Designing a minibinder for a Paenibacillus MarR regulator

How can a small helical protein grip a surface where charged side chains crowd around a few hydrophobic ones? Covering nonpolar groups is generally favorable, but burying a charge without a partner is costly. A site spanning helices and a loop on a MarR family transcriptional regulator from Paenibacillus poses this problem to an 85-residue minibinder.

Target sequence: MDQIDELRKDIILDIYRASNLLERVGRGIAIQHGLTSIQQWFIIGTLFRSPEGQLTLKELSENILVTKQNMTGMVRRLEQAGHIVTWKDPADRRSTRARLTESGKQVFHDLRNSGVSSNVRSFSFLNDEETRSFALMLERLVSELQQLEAADKPEHA

Starting binder: GPFALLAAFLAAFKAAYGSFKEKHNDSESGDKFFADWQHRLIDFDKEYGGESAEMRLSILEVRNVILSAKEDFSDPAMQLEKAAQ

Predicted complex (target, then binder):
């Protein structure tokens, strides 16, 4: 194993460490706003950013990379809290759609205002050129990992 | 090339948004305006987003401009500031 392979191992470990630290900070913010997990914050944000403010549960699961079972539980809790509504898609009754309520939009703005400076400060040690370079390297990494995951799946599942 | 097309797209959005926000302050008009521009960018991403990592990052930067405007437009605090001017 050469020196570059040891550096690759360091990169892998530090990605996991960074991920755990970011999740811990994000969860703390989510709890301050009455959520039970950072994934509920991701659901609210993804719905807000969608063009019509609504998505199917399948689209949500694919967007935030969680299992369909975990998605159903999180969506149910958000609906009980009044932040989203769900219904059967009139065009496909096997599909469930979710939409933000006005309460859900308010939670989004509260979370955004609390979270923006914390997340941005996490990367303030990088100048603009370093930020772009890091973003390109991470985008490439995510793309390569998704390709590897797809190659391991059978064509007929 | 595709980078020039994306730059023209962003310029068109900025011009359209500038005119739109002078005439509208309601949520329903905002939802329609941003959905239209978001769908146009989604279609651009489908055609050109796979060409390179740089192109994909550039599309994400444009997406962030549109979404930041959407977030600001819908923010109740920003609506109150506009009404006071």
């Amino acid at each position: 194993m050469d020196q570059i392979d040891e550096l690759r191992k360091d990169i892998i470990l530090d990605i996991y460490r960074a991920s755990n630290l970011l999740e811990r900070v994000g969860r703390g913010i989510a709890i301050q706003h009455g959520l039970t997990s950072i994934q509920q914050w991701f659901i609210i944000g993804t719905l807000f950013r969608s063009p019509e403010g609504q998505l199917t549960l399948k689209e949500l699961s694919e967007n935030i990379l969680v299992t369909k079972q975990n998605m159903t539980g999180m969506v149910r809790r958000l609906e009980q809290a009044g932040h989203i509504v769900t219904w059967k898609d009139p065009a496909d009754r096997r599909s469930t759609r979710a939409r933000l309520t006005e309460s859900g939009k308010q939670v989004f703005h509260d979370l955004r205002n609390s979270g923006v400076s914390s997340n941005v400060r996490s990367f303030s040690f990088l100048n603009d050129e370093e930020t772009r370079s890091f973003a390109l390297m991470l985008e490439r990494l995510v793309s390569e990992l998704q390709q590897l995951e797809a190659a391991d799946k059978p064509e007929h599942a | 090339g595709p980078f020039a097309l994306l730059a023209a797209f962003l310029a068109a959005f900025k011009a359209a948004y500038g005119s739109f926000k002078e005439k509208h302050n309601d949520s329903e008009s905002g939802d329609k305006f941003f959905a239209d521009w978001q769908h146009r960018l989604i279609d651009f991403d489908k055609e050109y987003g796979g060409e390179s990592a740089e192109m994909r990052l550039s599309i994400l930067e444009v997406r962030n401009v549109i979404l930041s405007a959407k977030e600001d437009f819908s923010d109740p605090a920003m609506q109150l500031e506009k009404a006071a001017q």

Every structure and every verdict on binding here is computed, not measured. All substitutions are in the binder, and each mutant is built on and compared with the baseline, the best design up to that point.

1. What does p.Ala35Val do in the binder's second helix? It is expected to reduce affinity and is dropped. Ala35 rests against the target's loop residue Pro51, whereas the valine mutant cannot be placed reliably on the target. A branched side chain may be too bulky here, and valine also favors helices less than alanine does.

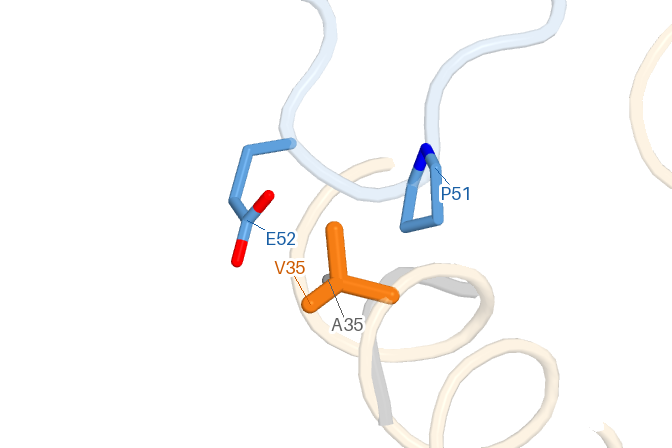
The p.Ala35Val site beside target Pro51 and Glu52, with the old side chain gray, the new one orange and target residues blue. Throughout, dashed lines are the polar contacts of just the one model drawn; the text follows the consensus of the predictions, so the two can differ.

2. How does p.Gln38Glu/p.Glu54Leu/p.Glu71Leu fare? This mutant is predicted to bind far more weakly, and its position on the target is uncertain. In the baseline, which stays, Gln38 hydrogen-bonds to the backbone of target Arg49 and touches Pro51, while Glu54 only grazes Leu136. Glu71 lies against target Phe48 and Phe108 and forms salt bridges with Arg49 and Arg112. Leucine cannot make those bridges, a plausible cause, but no substitution is tested alone.

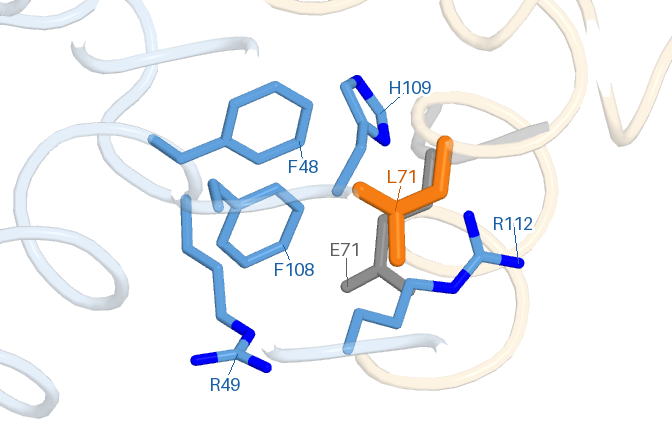
The p.Glu71Leu substitution, laid onto the earlier design's pose, among target Phe48, Arg49, Phe108, His109 and Arg112.

3. Does p.Lys21Ser, in the first helix, matter? It is expected to enhance affinity and becomes the baseline. Neither lysine nor serine keeps hold of the target. Elsewhere, binder Asp75 gains a hydrogen bond to target Asn113, so any benefit is presumably indirect.

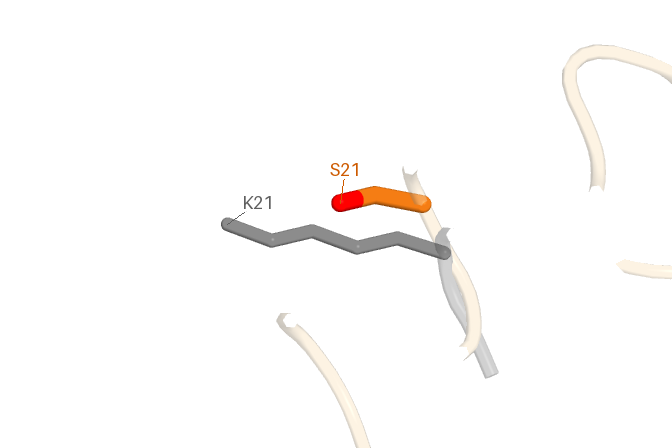
The p.Lys21Ser site, with no target residue close enough to draw.

4. What follows from p.Asp75Asn in the third helix? A large drop in affinity is predicted, so aspartate stays. Asp75 leans on target His109 and hydrogen-bonds to Asn113; with asparagine, no dependable complex emerges. The amide is similar in size but is neutral and bonds differently. Without a reliable structure, the cause remains open.

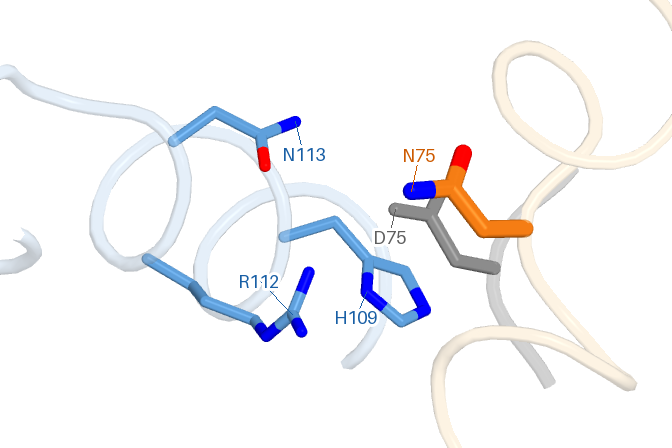
The p.Asp75Asn site near target His109, Arg112 and Asn113.

5. And p.Leu60Arg, on the same helix? The mutant is predicted to bind more tightly and is carried forward. Leu60 has no lasting contact with the target, while arginine just reaches target Glu139. Opposite charges may attract here, although no salt bridge appears.

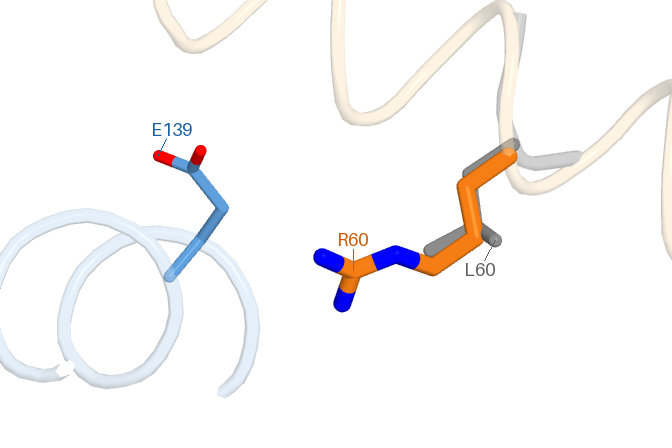
The p.Leu60Arg site with target Glu139.

6. What is the effect of p.Glu61Ala next door? Predicted affinity is essentially unchanged, and the baseline stands. Alanine gives up the salt bridge from Glu61 to target Arg132, while binder Glu54 settles against target Leu136. Either the bridge contributes little, as is common for solvent-exposed pairs, or the new packing offsets its loss.

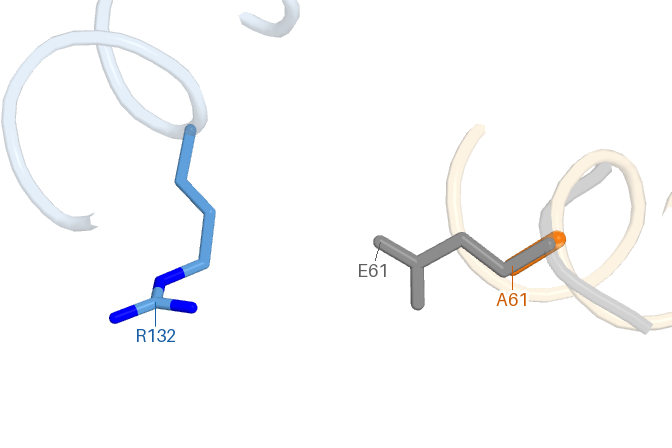
The p.Glu61Ala site with target Arg132.

7. How does the third helix take p.Lys70Glu? Much weaker binding is predicted, and the mutant is set aside. Lys70 lies against target Phe48 and hydrogen-bonds to the backbone of Phe48 and Ser50. Glutamate keeps the packing but cannot donate to backbone carbonyls, which probably explains the loss. The interface also shifts: binder Gln38 loses its bond to target Arg49, Glu61 its bridge to Arg132, and Glu71 its contact with Phe48. New contacts, including a salt bridge from binder Asp31 to target Lys105, do not compensate.

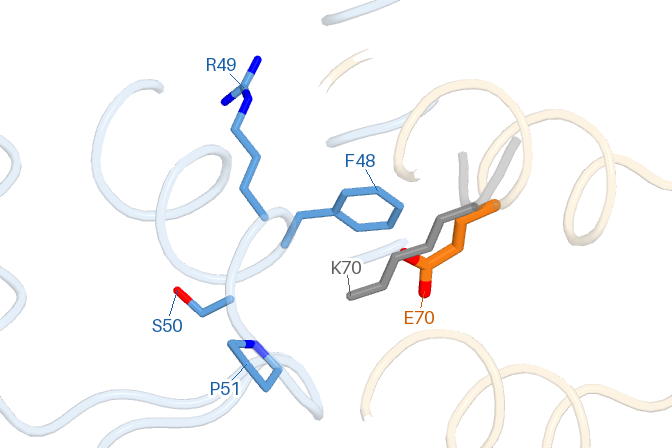
The p.Lys70Glu site beside target Phe48, Arg49, Ser50 and Pro51.

8. Does p.Asn25Thr, in a binder loop, make a difference? No real change in affinity is expected, and it is not kept. Neither side chain engages the target. Binder Glu54 again meets target Leu136, with no evident benefit.

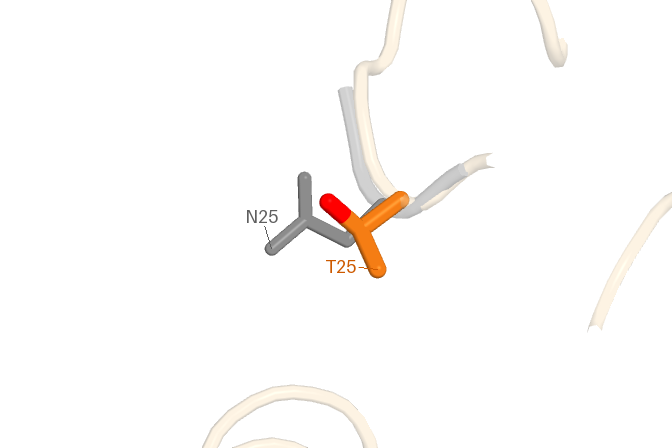
The p.Asn25Thr site, with no target residue within drawing range.

9. What happens with p.His39Phe in the second helix? It is expected to reduce affinity sharply, so histidine remains. His39 sits on target Pro51 and hydrogen-bonds to Glu52. Phenylalanine touches both but offers no hydrogen bond, probably leaving the carboxylate beside a nonpolar ring without a partner. Contact between binder Glu54 and target Leu136 does not rescue it.

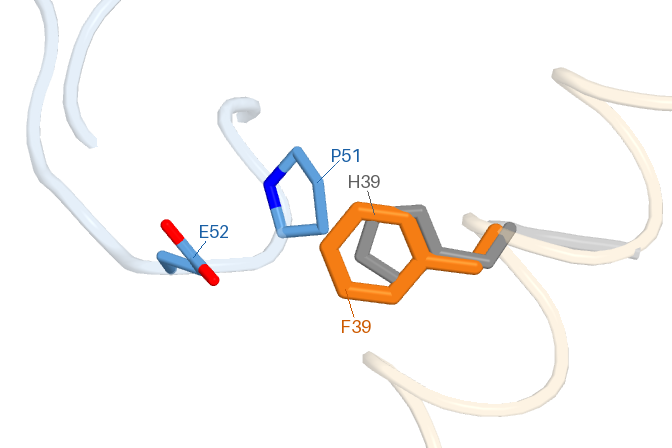
The p.His39Phe site with target Pro51 and Glu52.

10. What about p.His39Lys at the same position? This mutant is predicted to bind about as well as the baseline, which is retained. Lysine still lies along target Pro51 and replaces the hydrogen bond to Glu52 with a salt bridge. A polar partner for Glu52 thus seems to matter more than a ring.

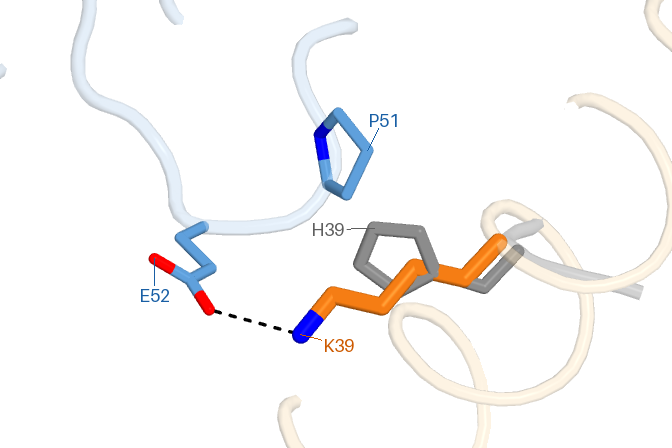
The p.His39Lys site with target Pro51 and Glu52.

11. Where does p.Asp75Tyr lead? Tighter binding is predicted, and this mutant becomes the baseline. Tyrosine, like aspartate, rests on target His109. Farther along the helix, binder Met78 now meets target Lys105 and Gln106, and Lys82 hydrogen-bonds to Gln106, though the backbone of Ser74 loses a bond to His109. The broad ring may help seat this end of the helix. A negative charge is evidently not required at position 75, so charge loss alone cannot explain the asparagine result.

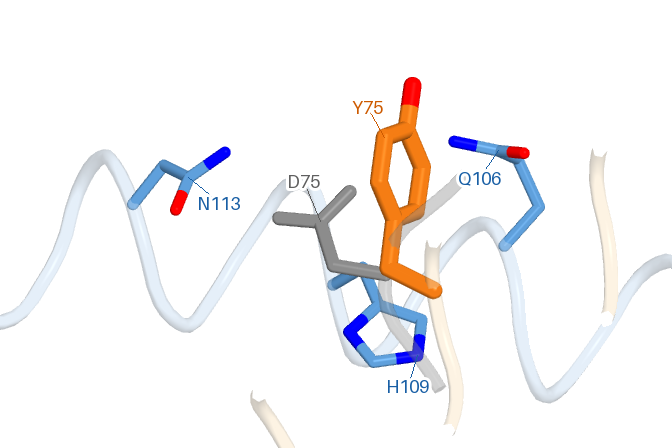
The p.Asp75Tyr site near target Gln106, His109 and Asn113.

12. What comes of p.His39Arg/p.Ser68Asn/p.Lys70Val? The combination is expected to reduce affinity greatly and is discarded. Binder Arg39 keeps the contact with target Pro51 and forms a salt bridge with Glu52, as lysine does. Asn68 loses serine's faint touch on target Arg112. Val70 still meets target Phe48 but lacks lysine's backbone hydrogen bonds, and binder Ser74 slips off Phe48. The glutamate mutant makes position 70 the leading suspect, though these effects cannot be separated.

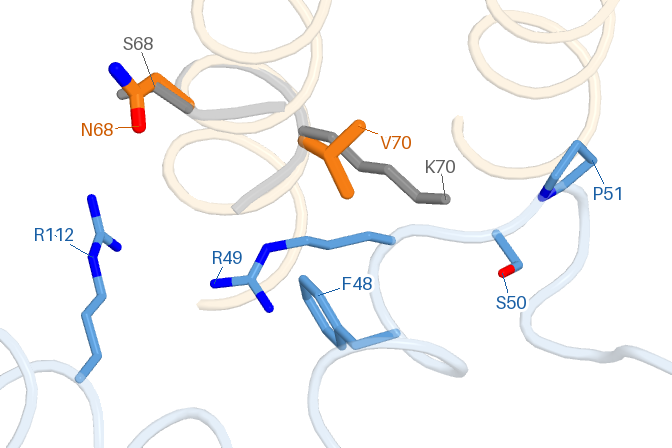
The p.Lys70Val and p.Ser68Asn sites with target Phe48, Arg49, Ser50, Pro51 and Arg112.

13. How does p.Asp72Gln, in the third helix, compare? The mutant is predicted to bind more weakly, so aspartate is kept. Asp72 forms a salt bridge with target Arg112, whereas neutral glutamine finds no stable partner. This charge pair appears to count even with binder Glu71 also engaging that arginine.

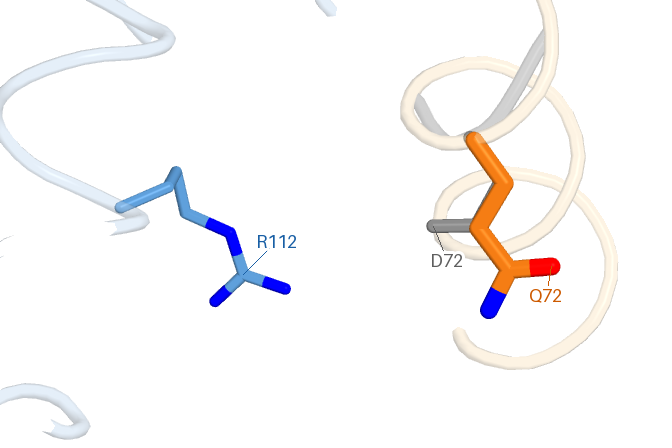
The p.Asp72Gln site with target Arg112.

14. What does p.Leu10Asp/p.Asp45Glu/p.Leu80Ala bring, with a change in each helix? Together they are expected to enhance affinity, and all are carried forward. None of these positions holds a contact with the target before or after. The contacts therefore do not explain the gain, and no single substitution can be credited.

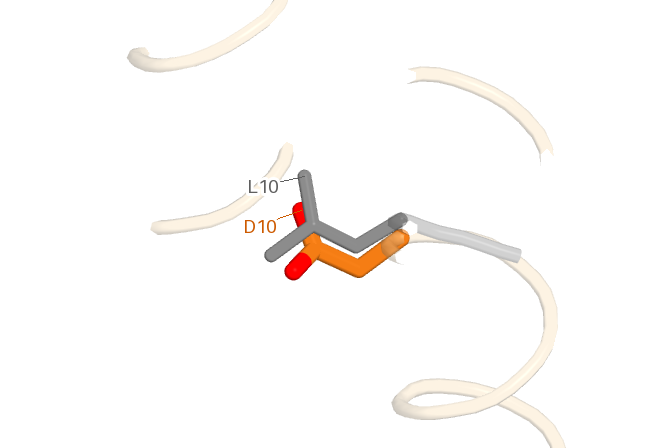
The p.Leu10Asp site, with no target residue near enough to show.

15. Does p.Ser52Asn, in a binder loop, alter anything? Predicted affinity stays about level, and serine remains. Neither residue makes persistent contact with the target, consistent with a tolerant position.

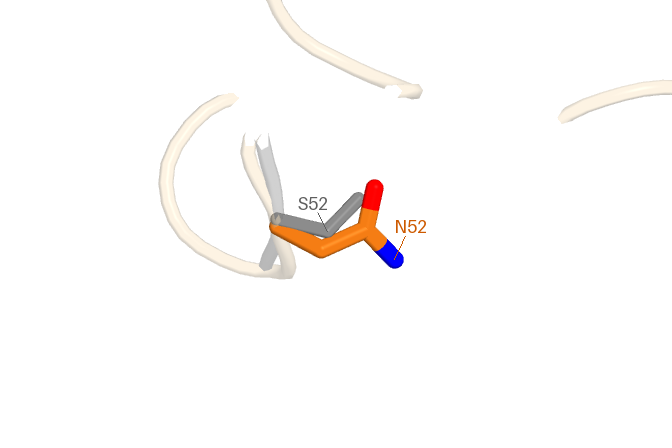
The p.Ser52Asn site, with no target residue close enough to draw.

The best design overall is mutant 14, which carries p.Leu10Asp/p.Lys21Ser/p.Asp45Glu/p.Leu60Arg/p.Asp75Tyr/p.Leu80Ala. It is predicted to bind far more tightly than the starting design, through a confidently modelled interface.

Final binder: GPFALLAAFDAAFKAAYGSFSEKHNDSESGDKFFADWQHRLIDFEKEYGGESAEMRLSIREVRNVILSAKEDFSYPAMQAEKAAQ

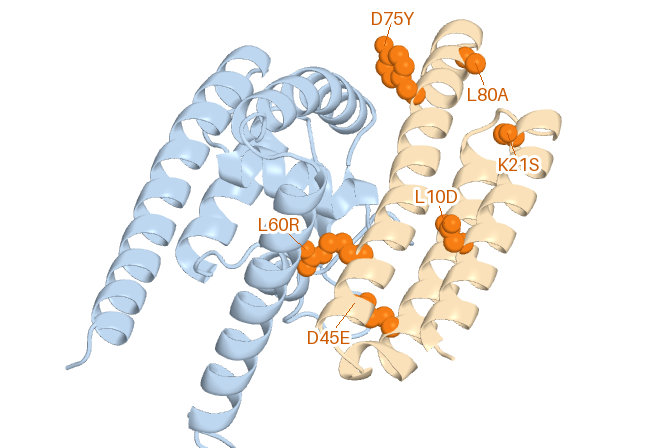
The whole final complex, with the target pale blue, the binder pale orange and side chains that differ from the start as orange spheres.

What, then, does this target want? At its loop, the predictions favor a small residue at binder position 35 against Pro51, histidine or lysine at 39 to partner Glu52, and lysine at 70 to bond with the backbone of Phe48 and Ser50. Binder Gln38 adds a backbone bond to Arg49. Around target Arg49 and Arg112, they favor acids: Asp72 and, on less direct evidence, Glu71. Tyrosine at 75 is preferred against target His109, with binder Met78, Gln79 and Lys82 reaching Gln106.

At the other end of the third helix, the predictions favor arginine at 60 near target Glu139. Binder Arg56 pairs with that glutamate and Leu57 covers target Ala135 and Leu136, though neither is varied. Binder Glu61 appears dispensable. The predictions argue against valine at 35, a purely nonpolar ring at 39, loss of the hydrogen-bond donor at 70, neutralizing 72 and asparagine at 75.